# An Antibody Fv Against a DUF2789 Protein

A loop glutamate, met by the antibody's heavy chain at both its side chain and its backbone, marks this site on a DUF2789 domain-containing protein from Gammaproteobacteria. The structures here are modeled, so read every binding effect as a prediction, not a measurement.

Target: MLGDIEYNINELFKQLGLECSDEAVDTFIKANQLPEEVKLVEAPFWTEQQRAFLKEEYKLDAVWTGPIDELNSRLHSDNMQN

Starting Fv: VH: QVQLLESGAELARPGASVKLSCKASGYSFTLFEMQWVRQRPGQGLEWIGAIYVFNGDTRYSQKFKGKATLTADTSSSTASMQLSSLASEDSAVYYCARGWPAMDYWGQGTSVTVSS VL: DIQMTQSPSSLSASLGGKVTITCKANQDIRKILAWYQHKPGKGPRLLIYYASRLGSGISSRFSGSGSGRDYSFSISNLEPEDAATYYCLQFLDPPSTFGGGTKLEIK

Here is the predicted structure of the unmutated complex.
Amino acid sequence: MLGDIEYNINELFKQLGLECSDEAVDTFIKANQLPEEVKLVEAPFWTEQQRAFLKEEYKLDAVWTGPIDELNSRLHSDNMQN
Amino acid sequence: QVQLLESGAELARPGASVKLSCKASGYSFTLFEMQWVRQRPGQGLEWIGAIYVFNGDTRYSQKFKGKATLTADTSSSTASMQLSSLASEDSAVYYCARGWPAMDYWGQGTSVTVSS
Amino acid sequence: DIQMTQSPSSLSASLGGKVTITCKANQDIRKILAWYQHKPGKGPRLLIYYASRLGSGISSRFSGSGSGRDYSFSISNLEPEDAATYYCLQFLDPPSTFGGGTKLEIK
Repeated sequence: MLGDIEYNINELFKQLGLECSDEAVDTFIKANQLPEEVKLVEAPFWTEQQRAFLKEEYKLDAVWTGPIDELNSRLHSDNMQN
Repeated sequence: QVQLLESGAELARPGASVKLSCKASGYSFTLFEMQWVRQRPGQGLEWIGAIYVFNGDTRYSQKFKGKATLTADTSSSTASMQLSSLASEDSAVYYCARGWPAMDYWGQGTSVTVSS
Repeated sequence: DIQMTQSPSSLSASLGGKVTITCKANQDIRKILAWYQHKPGKGPRLLIYYASRLGSGISSRFSGSGSGRDYSFSISNLEPEDAATYYCLQFLDPPSTFGGGTKLEIK
């Protein structure tokens, strides 16, 4: 069962303790765009627990690696417009 | 339209507590943080703290730990700040502001006056 | 805590002119800086965030720049409504901290 289900960005938000509907995800990303110089894990809006989760799951090449890459890309999308 | 409507002016004696409210409208209340800032007479702006409305998690400036307590009530779309053990130094205008982490919409401010 | 040194503390300028205000942080803040306009009796208004991005509905007469520790904010083609106090805010690390403010008078 779990091996057949791809983890997505909505489930990532749920694991982070954030409201995880499509609207909530889109609103968060639009409101919290990061400058090019700030990596996802360095962002000011993470709690220590959230930051630790992101670092650990990415380092371990876990099922969350894809959603974390998507979140990082989408949080930097405004930089690509120039 | 996003609107933050703050409660009316407060007059209090030293040692008392007051609870300031900030009613939000025009957006989904649980999707944003609510932050609080003050301005003492003749001074600049000071950040107090923030609450993530969805789960109630709070962050405080060290200066305001034990002084300010932030809460939110999703059923009334209202964020609140309680100020305890009031002293004359707590006389200020207090603002609520929506944002994560930048503050993009602000209330009009609530004046708190502490006098004997 | 990150300290923000804002200058000047006050200035006067003529209609149609240009002013520049600076903020210096005591450490690198990675462009995690905003600029606010504050008028008596009203809440502050967000003008610029991430050092250079315009807030929603904000005139391009307002601009910001900078990196590292050194940031600038400018208002061009000054209008009477620009008379206000202006603040920078770093929001990289809690507690978020404001600069001391700059009071702008229009003559």

Antibody residues carry H: (heavy) or L: (light), while target residues, such as that glutamate, E19, have no prefix. Numbering is sequential along each chain. Each mutant is made from and compared with the parent sequence, the best design up to that point.

## The acidic loop and neighboring helix

Is binding gained or reduced with L:K31R?

Result: Neither; predicted binding is about the same. In CDR-L1, lysine and arginine both lie against E37 and form a salt bridge with it, so either positive side chain seems to serve. The parent sequence keeps lysine.

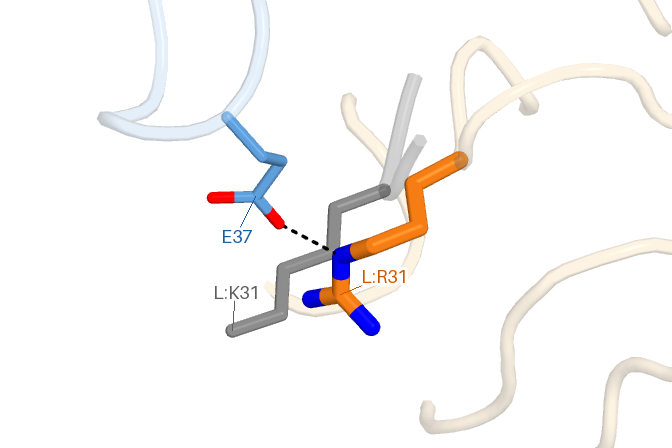
L:K31R beside target E37, with the old side chain gray, the new one orange and target residues blue. Only one of the repeated predictions is pictured each time, with dashes for its possible hydrogen bonds; the description keeps to bonds found in a majority of the models.

Would H:F32V disrupt binding to the target?

Result: Yes, predicted binding weakens. This CDR-H1 phenylalanine rests on the helix residues T27 and A31. Valine may be too short to cover them, but the mutant cannot be placed reliably, and it is dropped.

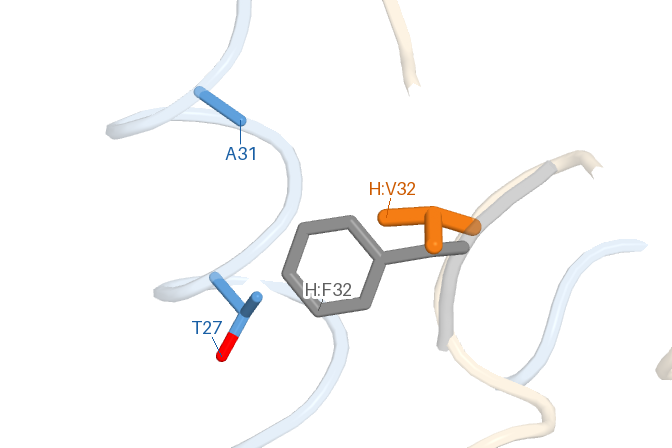
H:F32V with target T27 and A31.

Would H:F32Q + H:Y52W + L:Y50W be a gain or a loss for binding?

Result: A large predicted loss. In the parent sequence, H:F32 covers T27 and A31, H:Y52 in CDR-H2 meets L18 and hydrogen-bonds to the E19 backbone, and L:Y50 in CDR-L2 lies along Q33, L34 and P35. The mutant has no dependable binding geometry, and no single substitution can be blamed.

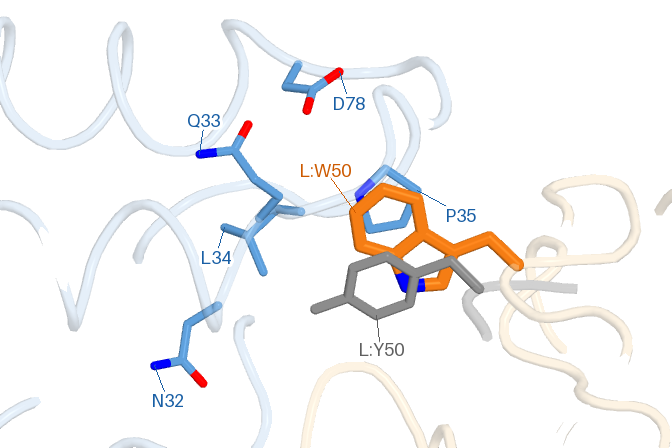
L:Y50W with target Q33, L34 and P35 and their neighbors.

Is binding gained or reduced with L:R30F + L:R53E + L:L92Y?

Result: Neither; modeled binding hardly changes, and the parent sequence stays. L:R30 trades its E42 salt bridge for a phenylalanine that grazes V38, L:E53 lacks the arginine's hydrogen bond to N79, and L:Y50 loses contact with L34. L:Y92, like leucine, only brushes E42 and P44. The lost polar contacts seem dispensable here, though the substitutions could offset one another.

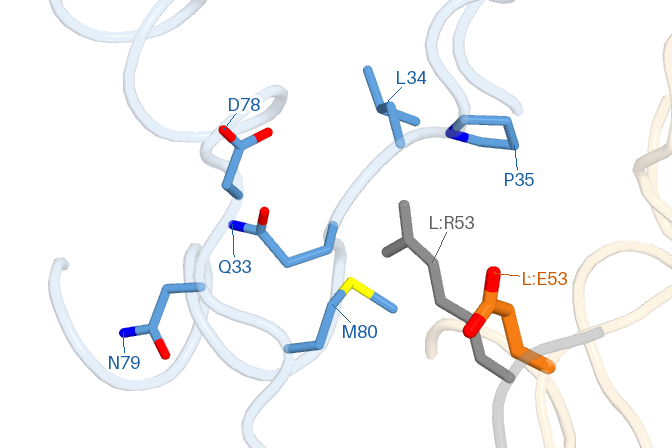
L:R53E near target Q33 to P35 and D78 to M80.

## CDR-H2 and the CDR3 loops

Would H:Y52M disrupt binding to the target?

Result: Yes, predicted binding falls sharply. Tyrosine offers a ring to L18 and a hydrogen bond to the E19 backbone, whereas the methionine mutant cannot be positioned with confidence. Since this substitution stands alone, it suggests that a flexible hydrophobic chain cannot replace that combination.

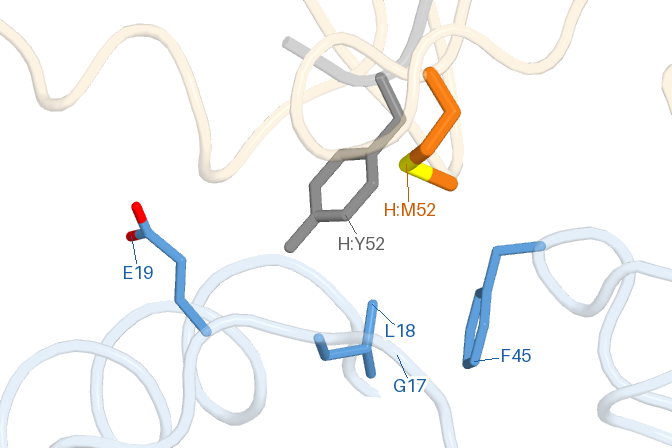
H:Y52M with target G17, L18, E19 and F45.

Would H:F54H + H:N55I + H:P101K be a gain or a loss for binding?

Result: A large computed loss. Beforehand, H:F54 lies across G17, L18 and E19, H:N55 skims G17, and H:P101 in CDR-H3 sits against P44 and F45. The new contacts are uncertain. A long, charged lysine may suit that nonpolar patch poorly, but its effect cannot be separated from the others.

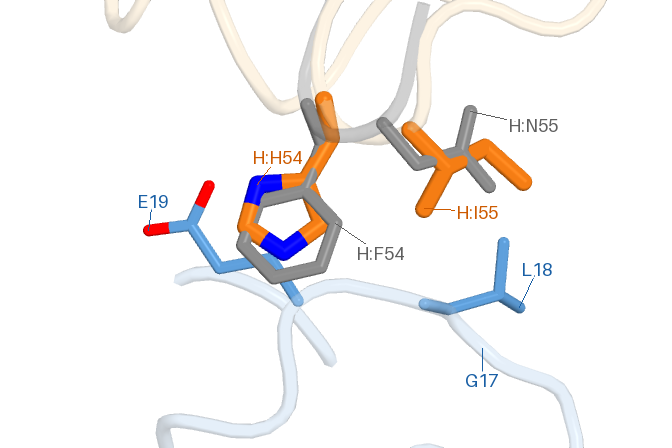
H:F54H + H:N55I laid onto the earlier design's pose, with target G17, L18 and E19.

Is binding gained or reduced with L:L92R?

Result: Gained, by prediction, and L:R92 enters the parent sequence. Its own contacts do not explain this: the CDR-L3 leucine grazes E42 and P44, and arginine grazes only P44. Elsewhere, L:R53 gains hydrogen bonds to the Q33 and L34 backbone while H:F54 loses G17, so the benefit may be indirect.

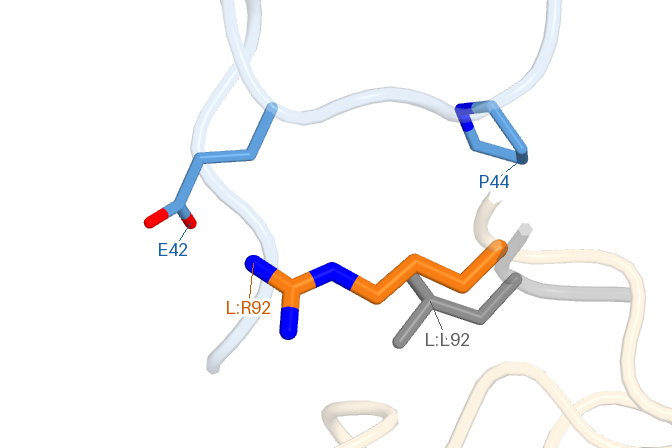
L:L92R with target E42 and P44.

Would H:Y52N + L:R30E + L:F91N disrupt binding to the target?

Result: Yes, severely in the model, which finds no reliable placement. The mutant removes the tyrosine at L18 and E19, the L:F91 ring on P44, and the arginine that bonds to E42 and the E37 backbone. Glutamate might be repelled by those acidic residues, but any of the substitutions could contribute.

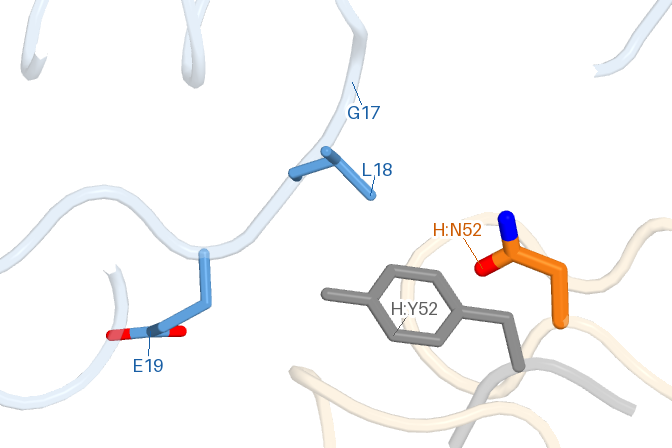
H:Y52N with target G17, L18 and E19.

Would H:T30I + H:F32I + L:R53D be a gain or a loss for binding?

Result: A large predicted loss. In the parent sequence, H:T30 hydrogen-bonds to E19, H:F32 rests on T27, and L:R53 lies against P35 while bonding to N79 and the Q33 and L34 backbone. Isoleucine and aspartate side chains cannot donate those hydrogen bonds, a plausible cost, although the mutant's geometry is unresolved.

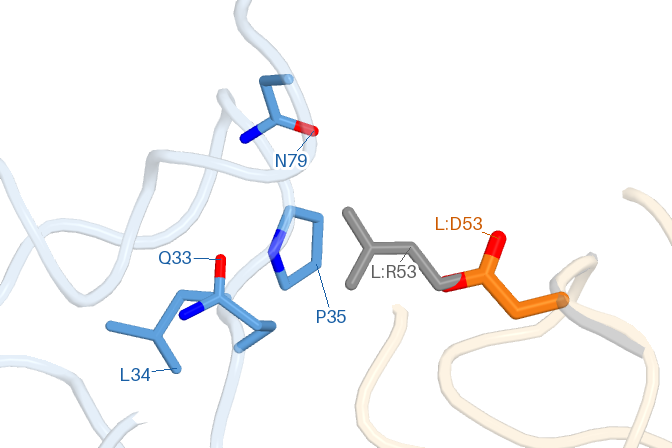
L:R53D laid onto the earlier design's pose, with target Q33, L34, P35 and N79.

Is binding gained or reduced with H:P101A?

Result: Gained, by a large predicted margin, and H:A101 is carried forward. In the current parent sequence, proline only skims A31, N32 and P44, whereas alanine settles against P44 and F45. H:L31 also reaches E23, and H:W100 exchanges F45 for N32. Removing the proline ring may let CDR-H3 seat more closely on this nonpolar patch.

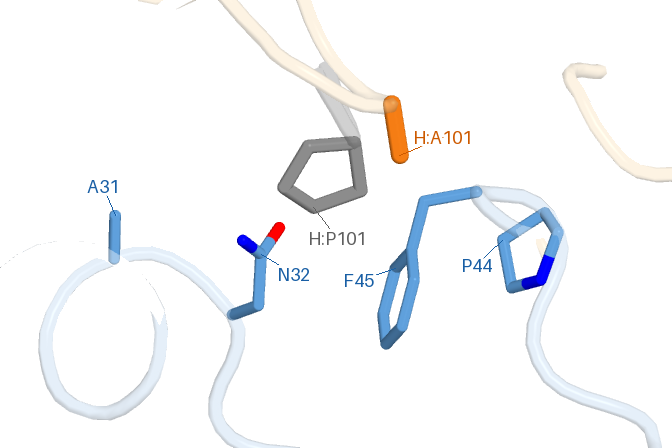
H:P101A with target A31, N32, P44 and F45.

## The CDR1 loops

Would H:F32Y + L:R30N + L:F91Y disrupt binding to the target?

Result: Yes, binding is expected to weaken. Both tyrosines keep the phenylalanines' contacts, H:Y32 with T27 and A31 and L:Y91 with P44. L:N30 loses the E42 salt bridge and the E37 backbone bond, and only brushes that region. The cost could lie there or in bringing hydroxyls near nonpolar surfaces.

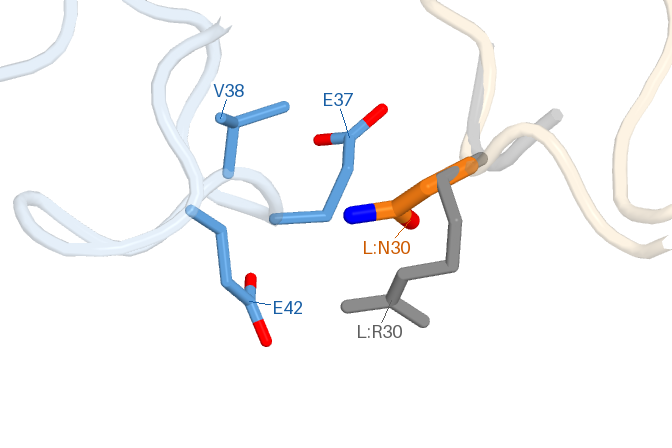
L:R30N with target E37, V38 and E42.

Would H:L31F + H:A102Q + L:R30I be a gain or a loss for binding?

Result: A predicted gain, and all three join the parent sequence. H:F31 keeps leucine's contacts with E23, A24 and T27 and extends to E19. H:Q102 grazes A31, where alanine makes no lasting contact. L:I30 gives up arginine's polar bonds but rests against E42. Broader packing may explain the gain, though no substitution is tested alone.

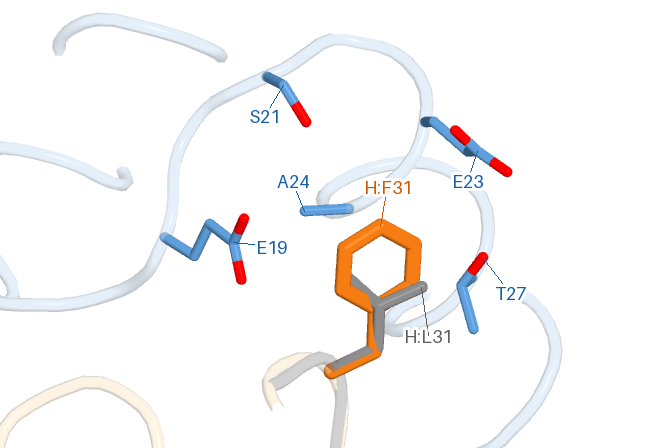
H:L31F with target E19, S21, E23, A24 and T27.

Is binding gained or reduced with L:K31N?

Result: Neither; computed binding is essentially unchanged, and lysine stays. Asparagine still lies against E37, with a hydrogen bond replacing the salt bridge. Taken with the arginine mutant, this suggests that a polar partner is enough, charged or not.

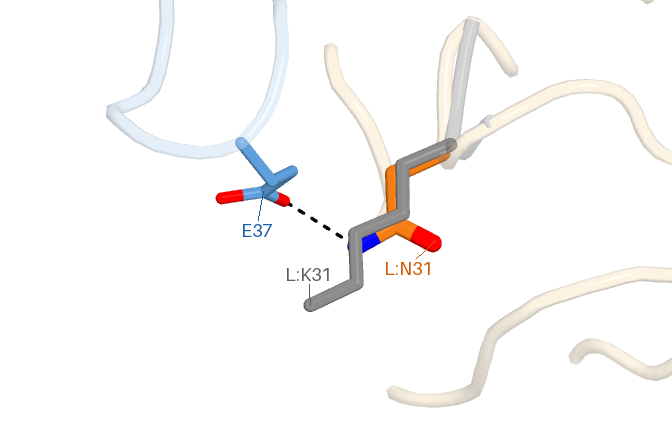
L:K31N with target E37.

## Around E19 and P44

Would H:Y52V disrupt binding to the target?

Result: Yes, predicted binding drops. Valine makes only glancing contact with L18 and T47, the E19 backbone bond disappears, and H:F32 loses A31. As with methionine, the likely problem is the absence of tyrosine's ring and hydroxyl.

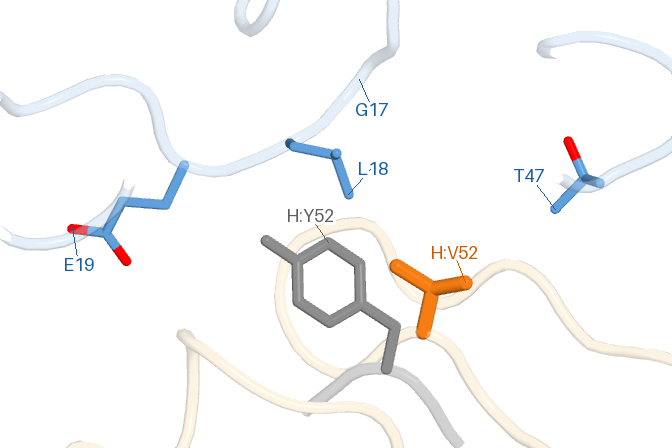
H:Y52V with target G17, L18, E19 and T47.

Would H:F31A + H:F54G + L:R53D be a gain or a loss for binding?

Result: A large modeled loss, and the Fv shifts on the target. The broad footprint of H:F31 shrinks to a light touch on T27, H:G54 no longer holds E19, and L:D53 lets go of Q33, L34 and P35. Stripping contacts from both chains probably unseats the antibody, with each substitution's share unknown.

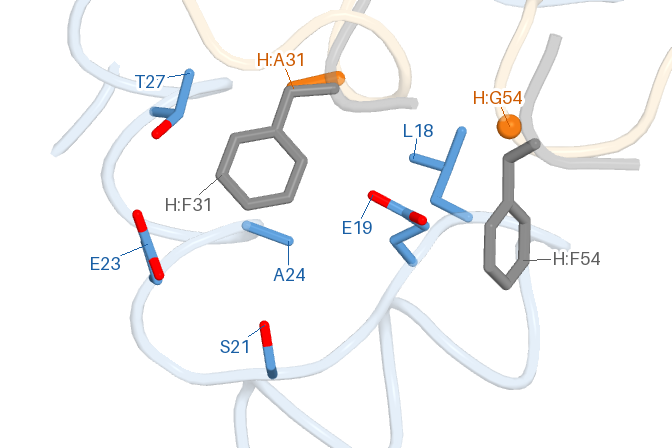
H:F31A + H:F54G with target L18, E19, E23, A24 and T27.

Is binding gained or reduced with H:F31M?

Result: Neither; the prediction is about level, and phenylalanine is kept. Methionine reaches the same E19, E23, A24 and T27, suggesting that hydrophobic reach matters more here than aromaticity.

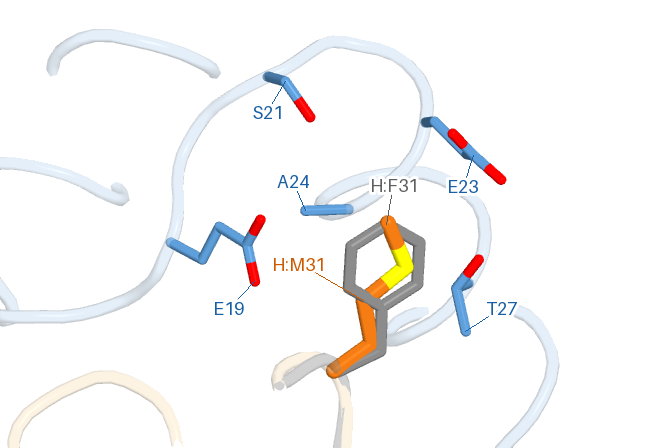
H:F31M with target E19, S21, E23, A24 and T27.

Would L:R92Y disrupt binding to the target?

Result: No, predicted binding looks undisturbed, and arginine remains. It only grazes P44, and tyrosine has no consistent target contact, so little direct interaction seems to be at stake.

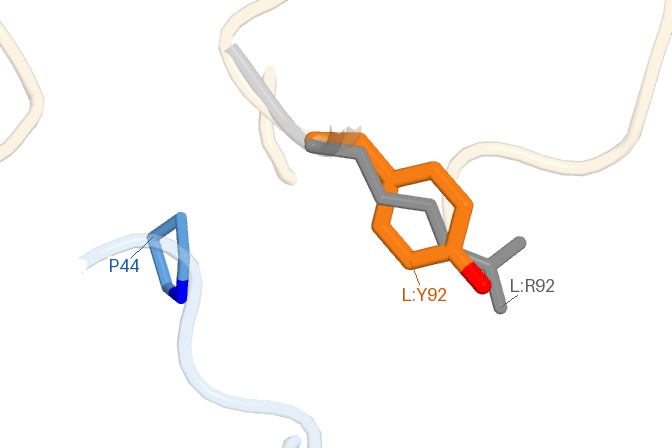
L:R92Y with target P44.

## The whole interface

The best design overall carries H:L31F + H:P101A + H:A102Q + L:R30I + L:L92R. It is predicted to bind far better than the starting Fv, and its interface is modeled with confidence.

Final Fv: VH: QVQLLESGAELARPGASVKLSCKASGYSFTFFEMQWVRQRPGQGLEWIGAIYVFNGDTRYSQKFKGKATLTADTSSSTASMQLSSLASEDSAVYYCARGWAQMDYWGQGTSVTVSS VL: DIQMTQSPSSLSASLGGKVTITCKANQDIIKILAWYQHKPGKGPRLLIYYASRLGSGISSRFSGSGSGRDYSFSISNLEPEDAATYYCLQFRDPPSTFGGGTKLEIK

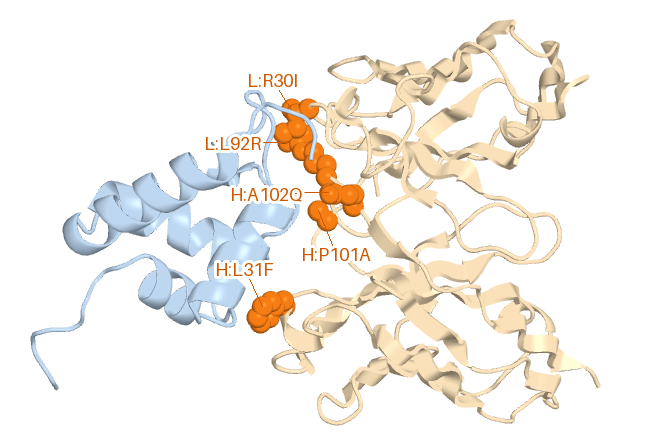
The final complex, with the target pale blue, the Fv pale orange and side chains that differ from the start as orange spheres.

At L18 and E19, the predictions favor H:Y52, which combines a ring with a backbone hydrogen bond, flanked by H:T30 and H:F54. Along the helix they favor a large hydrophobic residue at H:31, either phenylalanine or methionine, and phenylalanine at H:32. In CDR-H3, a small alanine at H:101 against P44 gives the clearest single gain, beside H:W100 on L18, F28 and N32.

On the light chain, L:I32, L:Y50 and L:F91 supply hydrophobic surface around P44, and L:R53 bonds to the Q33 and L34 backbone. Salt bridges appear optional: L:31 accepts lysine, arginine or asparagine, and the best design has isoleucine at L:30. Arginine improves on leucine at L:92, but tyrosine later does about as well.

The predictions disfavor replacing H:Y52 or shrinking H:F32 to valine. Lysine at H:101, aspartate at L:53, and trimming H:31 and H:54 are also suspect, although that evidence comes only from combined substitutions.